Reading mutations at a nanobody interface with a cod CARD protein

The starting design was a 122-residue nanobody set against a mostly helical surface of a CARD domain-containing protein from Atlantic cod, Gadus morhua. All structures and binding outcomes here were predicted from models of the interface, and none was measured.

Target sequence: LAEEVTVPRELRRIRSEFVKGVSEPAIKGLLDDLWQQKVFSSEEKDYVMAERTKADQARRLIDMVFGKGERASQAMIDSMKKRDQHLCSTLGLMSSPAGVGKLLPLIYF

Starting nanobody: QVQLQESGGGLVQAGGSLRLSCAVSGSISSPYFMDWYRQAPGKQRELVASLLRNGITYYADSVKGRFTITRDNAKNTVYLQMNSLKPEDTAVYYCHAELRSPSDPDGSEDYWGQGTQVTVSS

Computed backbone of the complex, before any changes:
């Protein structure tokens, strides 16, 4: 069945590769950006950083953003595009065409 | 080996409530995601609600505040409580699980139920 592609659903799609590919400085930068945009509180930043490994920090970060919904998910993607365009290209996030429906955002690959 | 079976669908008038159940059989450890999707006639399947292993929940904007996803670990069952139902909620509802792959600790496997019909009359 064809699936409606929404920004939170995109985070589900990229989750595994994001966890593998994100660096510690990128995690810290994303947390700062999300805090500045009021997506995360100080306490939520601390909660992410409380994980012992970078992989677990990345998992907690992306899962918390996912649970916050559309606006939070878009804020994370926008921050990733500014901080690491190469990772975003690898994840297939740079090819969201303007004016096209959500059905097939990456099918052109 | 892992099977998901939905139940609890049916016909209800607008403004009513239903509770869907998803019984999980088979040997599973804590799934990464337990989800409810729905598909209305002529529409694409959409993610409605998610319950993550650590207790985080997600709801689509169209159902936020009206639907609640919960889990009963003793019964190995996930529920979707649907309140204030609207005709627009009419769809086949699917249970979905994303589990850690047994062969790849960074991978996952998807499991789907067969769906249960919810019809909301005006």

Residues are numbered sequentially along each chain, without an antibody numbering scheme. Target Arg12 sat at the heart of the site, where it formed salt bridges with binder Asp35 and Glu98, hydrogen-bonded to Ser50 and lay against Phe33. Nearby, binder Phe33, Leu47, Ser50, Leu52 and Tyr58 gathered around target Phe66. The framework residues Tyr37, Gln44 and Arg45 held the target's N-terminal segment, while Asp106 in CDR3 paired with target Arg59. Each candidate was made by mutating the incumbent, the best nanobody so far, and was compared with it.

1. S30R/R53S was expected to reduce affinity. Neither position, in CDR1 and CDR2 respectively, touched the target steadily before or after. Elsewhere, binder Ser50 lost its hydrogen bond to target Arg12, and binder Arg100 came near the like-charged target Arg59. The harm may have been indirect, and neither mutation could be singled out.

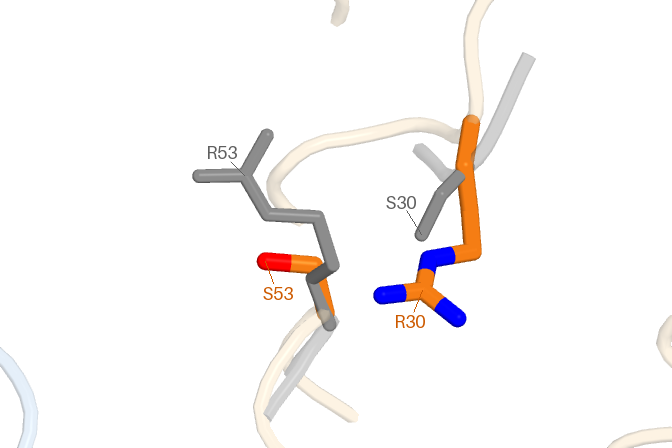
The S30R/R53S sites, with old side chains gray and new ones orange; target residues, blue in close-ups, are too distant to appear. Each close-up shows one of several predicted models, with close polar atoms joined by dashes; the text goes by what most predictions agree on, which may be fewer bonds.

2. N54D/S108T was expected to give a stronger binder and became the incumbent. Asp54 in CDR2 lay near target Asp63, normally an unfavorable pairing, while position 108 in CDR3 still made no steady contact. A new salt bridge between binder Asp106 and target Lys20 may have outweighed the repulsion.

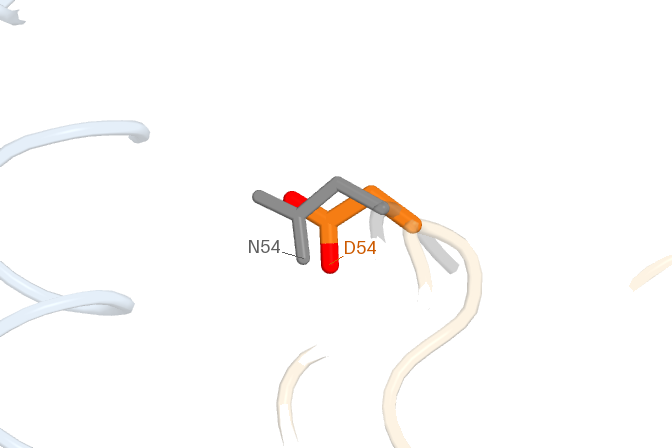
The N54D site, with no target residue near enough to draw.

3. Y58K was expected to reduce affinity sharply. The CDR2 tyrosine had rested against target Pro8, Phe66 and Gly69, whereas lysine reached Phe66 and Gly67. The pose shifted, and binder Tyr37 let go of target Glu3. A flexible, charged chain probably replaced the broad ring poorly.

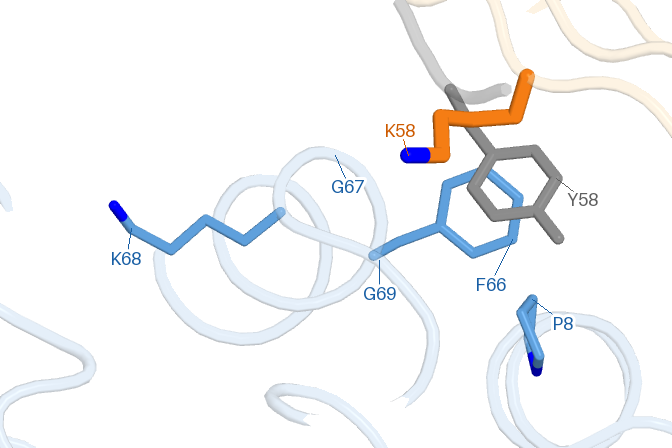
Y58K beside target Pro8, Phe66, Gly67, Lys68 and Gly69.

4. With D35T/S50H, a far weaker binder was expected. The pair removed a salt bridge from CDR1 and a serine hydrogen bond from CDR2, both to target Arg12. No reliable pose emerged, so lost charge and crowding by histidine both remained possible causes.

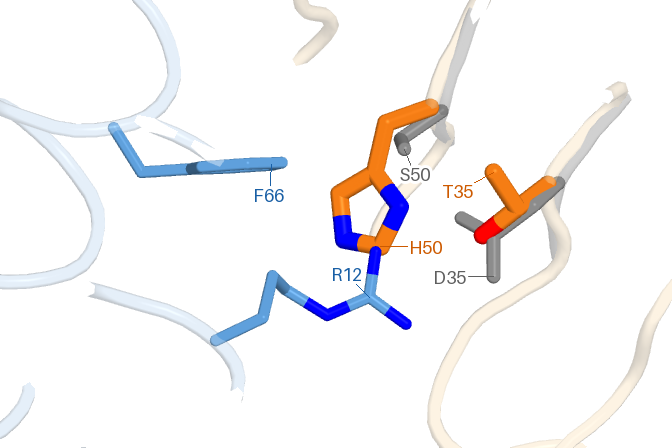
D35T/S50H laid onto the earlier pose, with target Arg12 and Phe66.

5. F33A/E109D was expected to reduce affinity. Phe33 in CDR1 had covered target Arg12, Arg15 and Phe66, but alanine only grazed Arg12, and the nanobody docked differently. Position 109 in CDR3 had no steady contact in either form, making the missing ring the likelier cause.

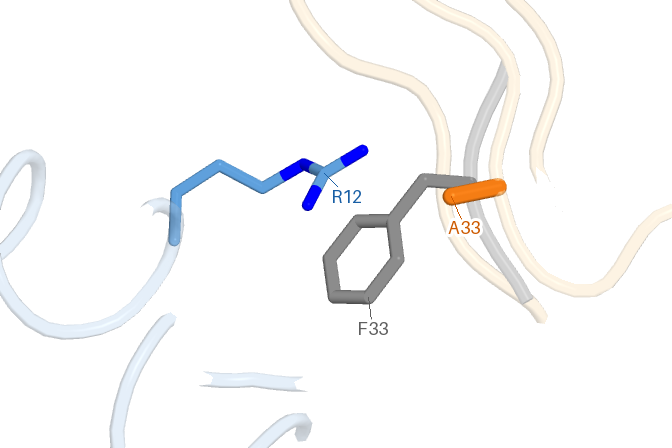
F33A near target Arg12, with the old binder laid onto the new pose.

6. F33L was expected to make a much weaker binder. In a different pose, leucine kept only the contact with target Arg15. Hydrophobicity alone seemed insufficient, perhaps because a flat aromatic face suits the planar, charged ends of arginines.

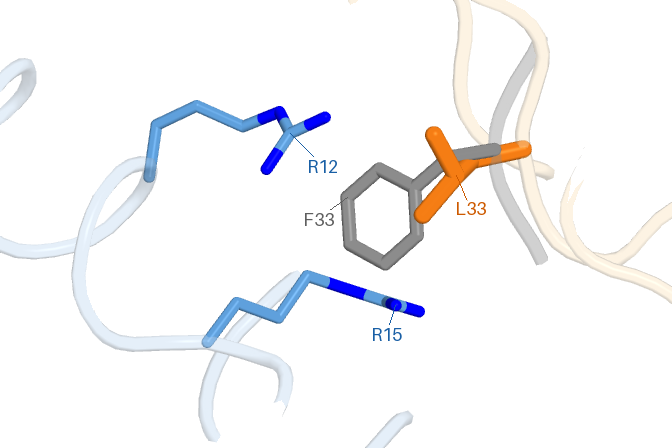
F33L near target Arg12 and Arg15, with the old binder laid onto the new pose.

7. For S50N/L52Y, a large drop in affinity was expected. In CDR2, Ser50 had bonded to target Arg12, and Leu52 had lain against target Asp63 and Phe66. Enlarging both may have overfilled this region, though the candidate could not be placed with confidence.

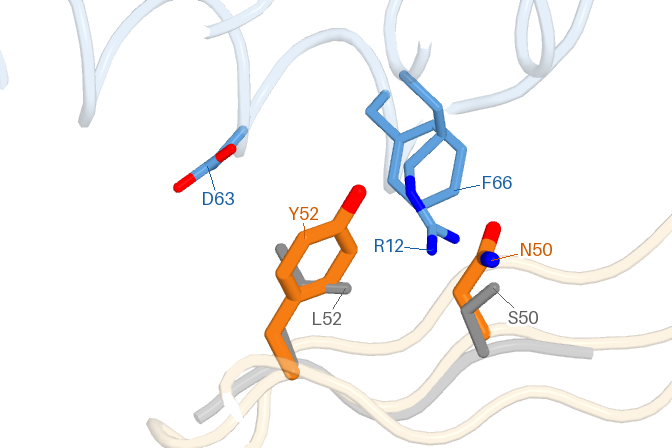
S50N/L52Y laid onto the earlier pose, with target Arg12, Asp63 and Phe66.

8. F33K/E109D was expected to be a far weaker binder. It yielded no dependable pose. Replacing the ring beside target Arg12 and Arg15 with a positive charge plausibly mattered more than shortening an acid that had made no steady contact.

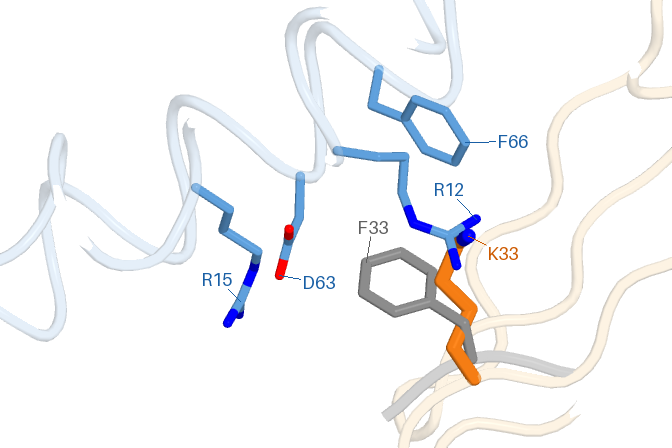
F33K laid onto the earlier pose, with target Arg12, Arg15, Asp63 and Phe66.

9. L52Y alone was expected to reduce affinity greatly. Tyrosine still met target Asp63 and Phe66, but the pose shifted, separating binder Phe33 from target Phe66 and binder Tyr37 from target Glu3. New contacts, including a salt bridge from binder Glu98 to target Arg15, apparently could not offset the cost of the larger side chain.

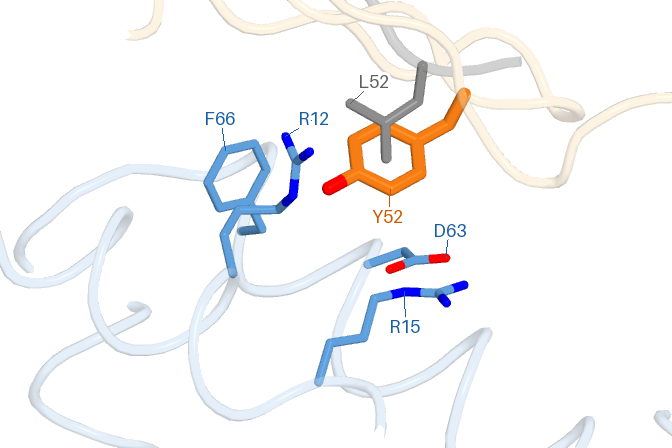
L52Y among target Arg12, Arg15, Asp63 and Phe66.

10. R53S was expected to enhance affinity and was carried forward. The contacts did not explain this: neither residue touched the target steadily, and binder Phe33 even lost its contact with target Phe66. Shedding positive charge may have suited the arginine-rich site. The result cast suspicion on S30R in the first candidate, although the backgrounds differed.

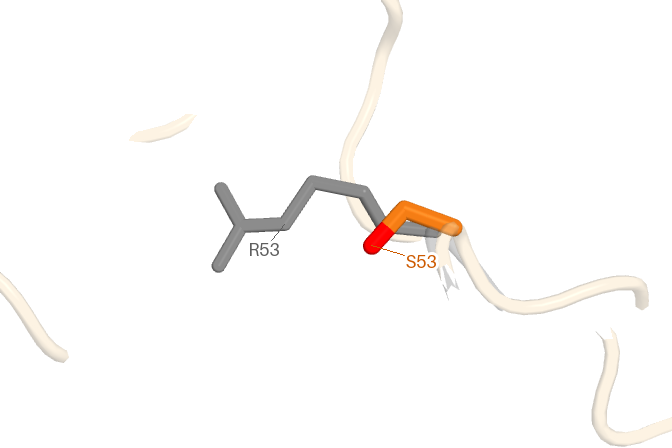
The R53S site, with no target residue near enough to draw.

11. D35K/G107D was expected to give a much weaker binder. Lys35 put a like charge beside target Arg12 where a salt bridge had been, and in the shifted pose binder Phe33 left target Arg12 and Arg15. Position 107 in CDR3 lost only a glancing touch with target Ser16, so the charge reversal was the likelier cause.

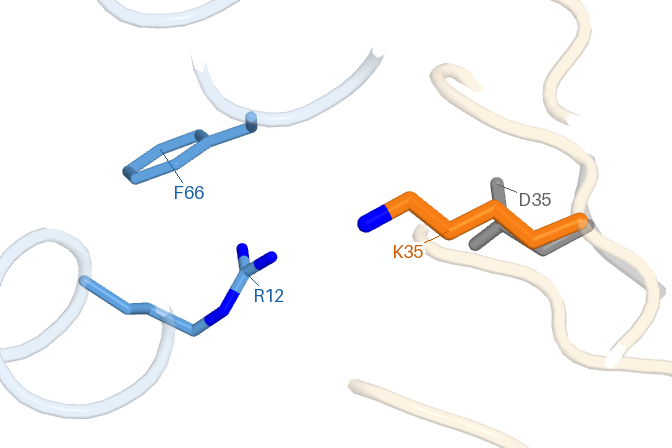
D35K near target Arg12 and Phe66, with the old binder laid onto the new pose.

12. S50T was expected to reduce affinity steeply. Threonine kept both the hydrogen bond to target Arg12 and the contact with Phe66, while binder Tyr37 lost its bond to target Arg9. These contacts hardly explained so large an effect; there may have been little room for an extra methyl group.

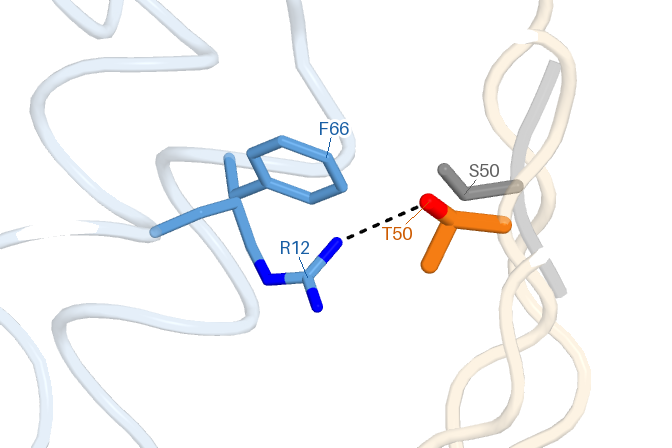
S50T beside target Arg12 and Phe66.

13. From F33D, a weaker binder was expected. Aspartate formed a salt bridge with target Arg15 but gave up the packing against Arg12 and approached the like-charged Asp63. The pose shifted, and binder Tyr37 lost its bonds to target Glu3 and Arg9. The new charge pairing apparently could not replace the ring.

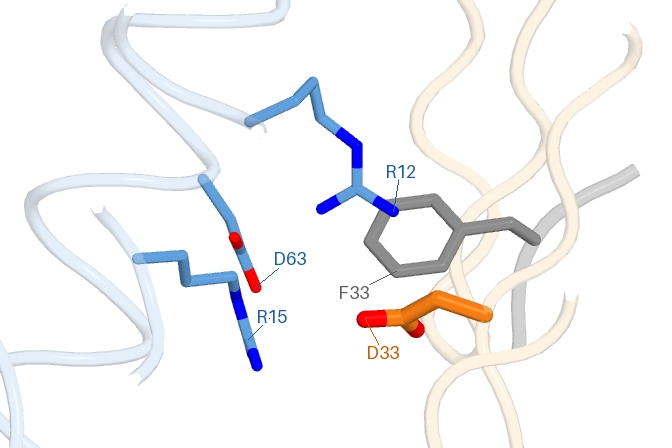
F33D beside target Arg12, Arg15 and Asp63.

14. I56P/D104S was expected to reduce affinity severely. Ile56 in CDR2 had leaned on target Asp63 and Met64, and Asp104 in CDR3 had paired with target Lys20. No trustworthy pose was found. Backbone distortion by proline, the lost salt bridge or both could have been responsible.

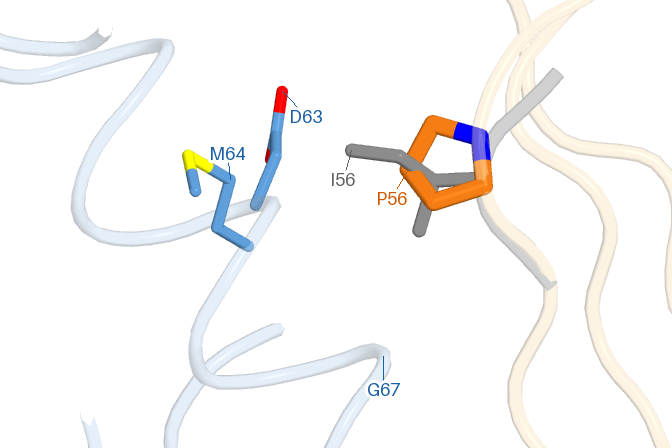
I56P laid onto the earlier pose, with target Asp63, Met64 and Gly67.

15. Y32K/Y58E was expected to be a far weaker binder. Tyr32 in CDR1 had hydrogen-bonded to target Arg15 and Asp63, while Tyr58 had covered the patch around target Phe66. With both rings replaced by charged chains, the placement became uncertain and their effects could not be separated.

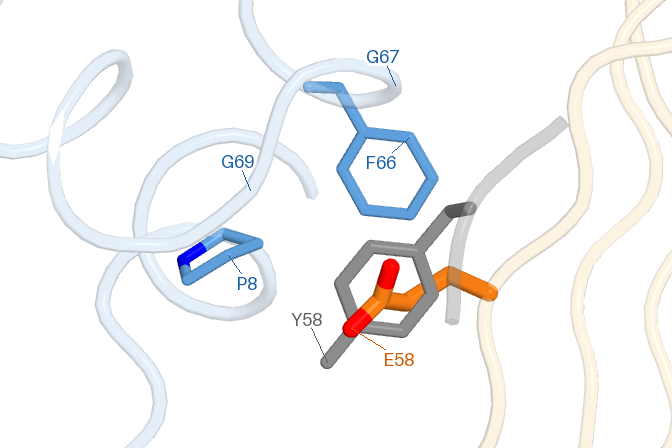
Y58E with target Pro8, Phe66, Gly67 and Gly69.

16. F33K by itself was expected to reduce affinity greatly. Once more, no reliable pose appeared, showing that the damage did not require E109D. Lost ring packing and repulsion from target Arg12 and Arg15 offered a reasonable explanation.

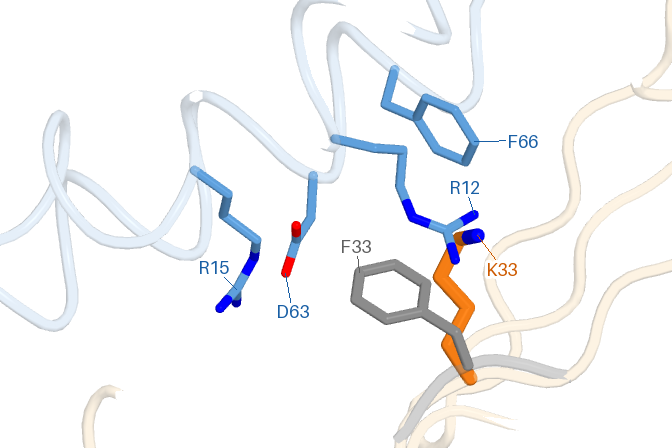
F33K overlaid on the earlier pose beside target Arg12, Arg15, Asp63 and Phe66.

17. Y32M was expected to give a stronger binder and joined the incumbent. Methionine surrendered the hydrogen bonds to target Arg15 and Asp63 and merely brushed Arg15, so the contacts did not account for the gain. Those bonds may have been worth little, since polar groups can also bond to water.

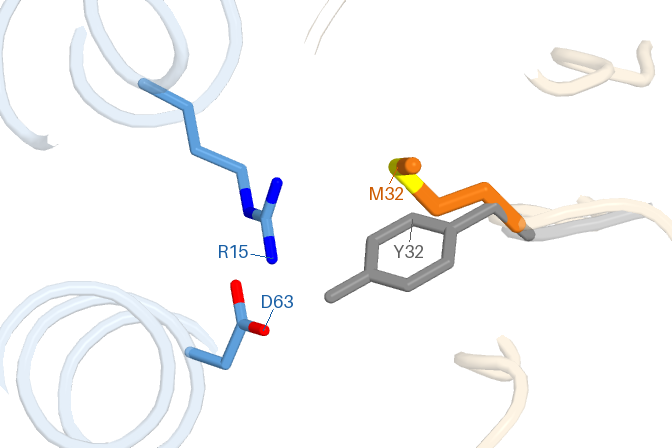
Y32M beside target Arg15 and Asp63.

18. With F33Y, a much weaker binder was expected. Tyrosine hydrogen-bonded to target Arg15 and Asp63 but no longer lay against Arg12, and binder Asp106 lost contact with target Val19. The added hydroxyl may have drawn the ring away from a more valuable position.

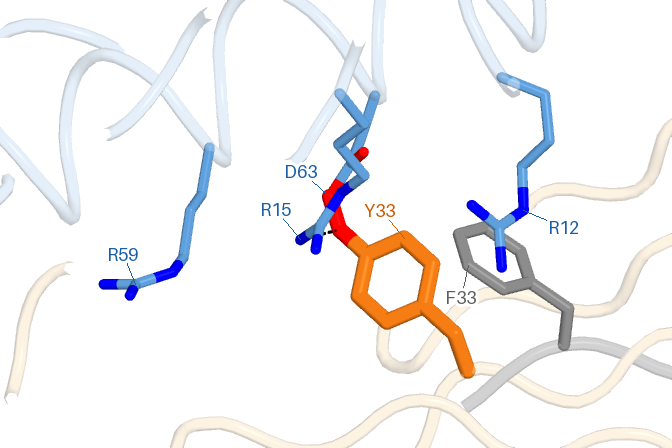
F33Y among target Arg12, Arg15, Arg59 and Asp63.

The best design carried Y32M/R53S/N54D/S108T. It had a confidently modelled interface and was expected to be a far stronger binder than the starting nanobody.

Final nanobody: QVQLQESGGGLVQAGGSLRLSCAVSGSISSPMFMDWYRQAPGKQRELVASLLSDGITYYADSVKGRFTITRDNAKNTVYLQMNSLKPEDTAVYYCHAELRSPSDPDGTEDYWGQGTQVTVSS

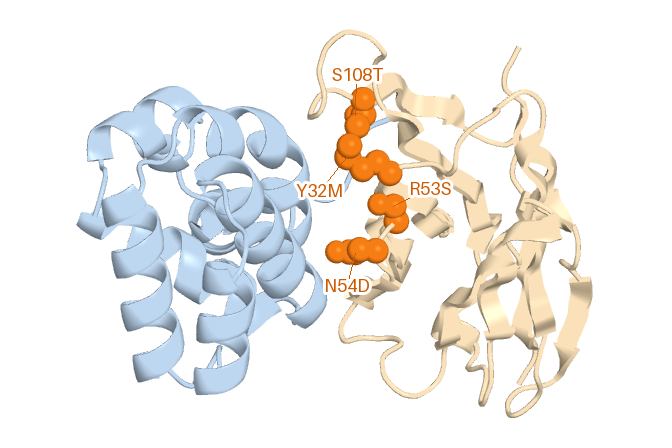
The final complex, with the target pale blue, the binder pale orange and side chains that differ from the start as orange spheres.

Overall, the predictions favored preserving the binder's cluster around target Arg12: phenylalanine at 33, acids at 35 and 98, and a small serine at 50. Around target Phe66, they favored leucine at 52 and tyrosine at 58. Further support came from binder Ile56 against target Asp63 and Met64, from framework Tyr37, Gln44 and Arg45 along the target's N-terminus, and from CDR3 Asp104 and Asp106 facing target Lys20, Arg15 and Arg59. These supporting positions, like 35 and 98, were never tested singly.

The predicted gains came at the margins, with methionine at 32, serine at 53 and the N54D/S108T pair. The changes to avoid were positive charge beside the target's arginines, extra bulk at 50 or 52, and replacement of Phe33 or Tyr58. In this core, even conservative mutations were expected to cost much affinity.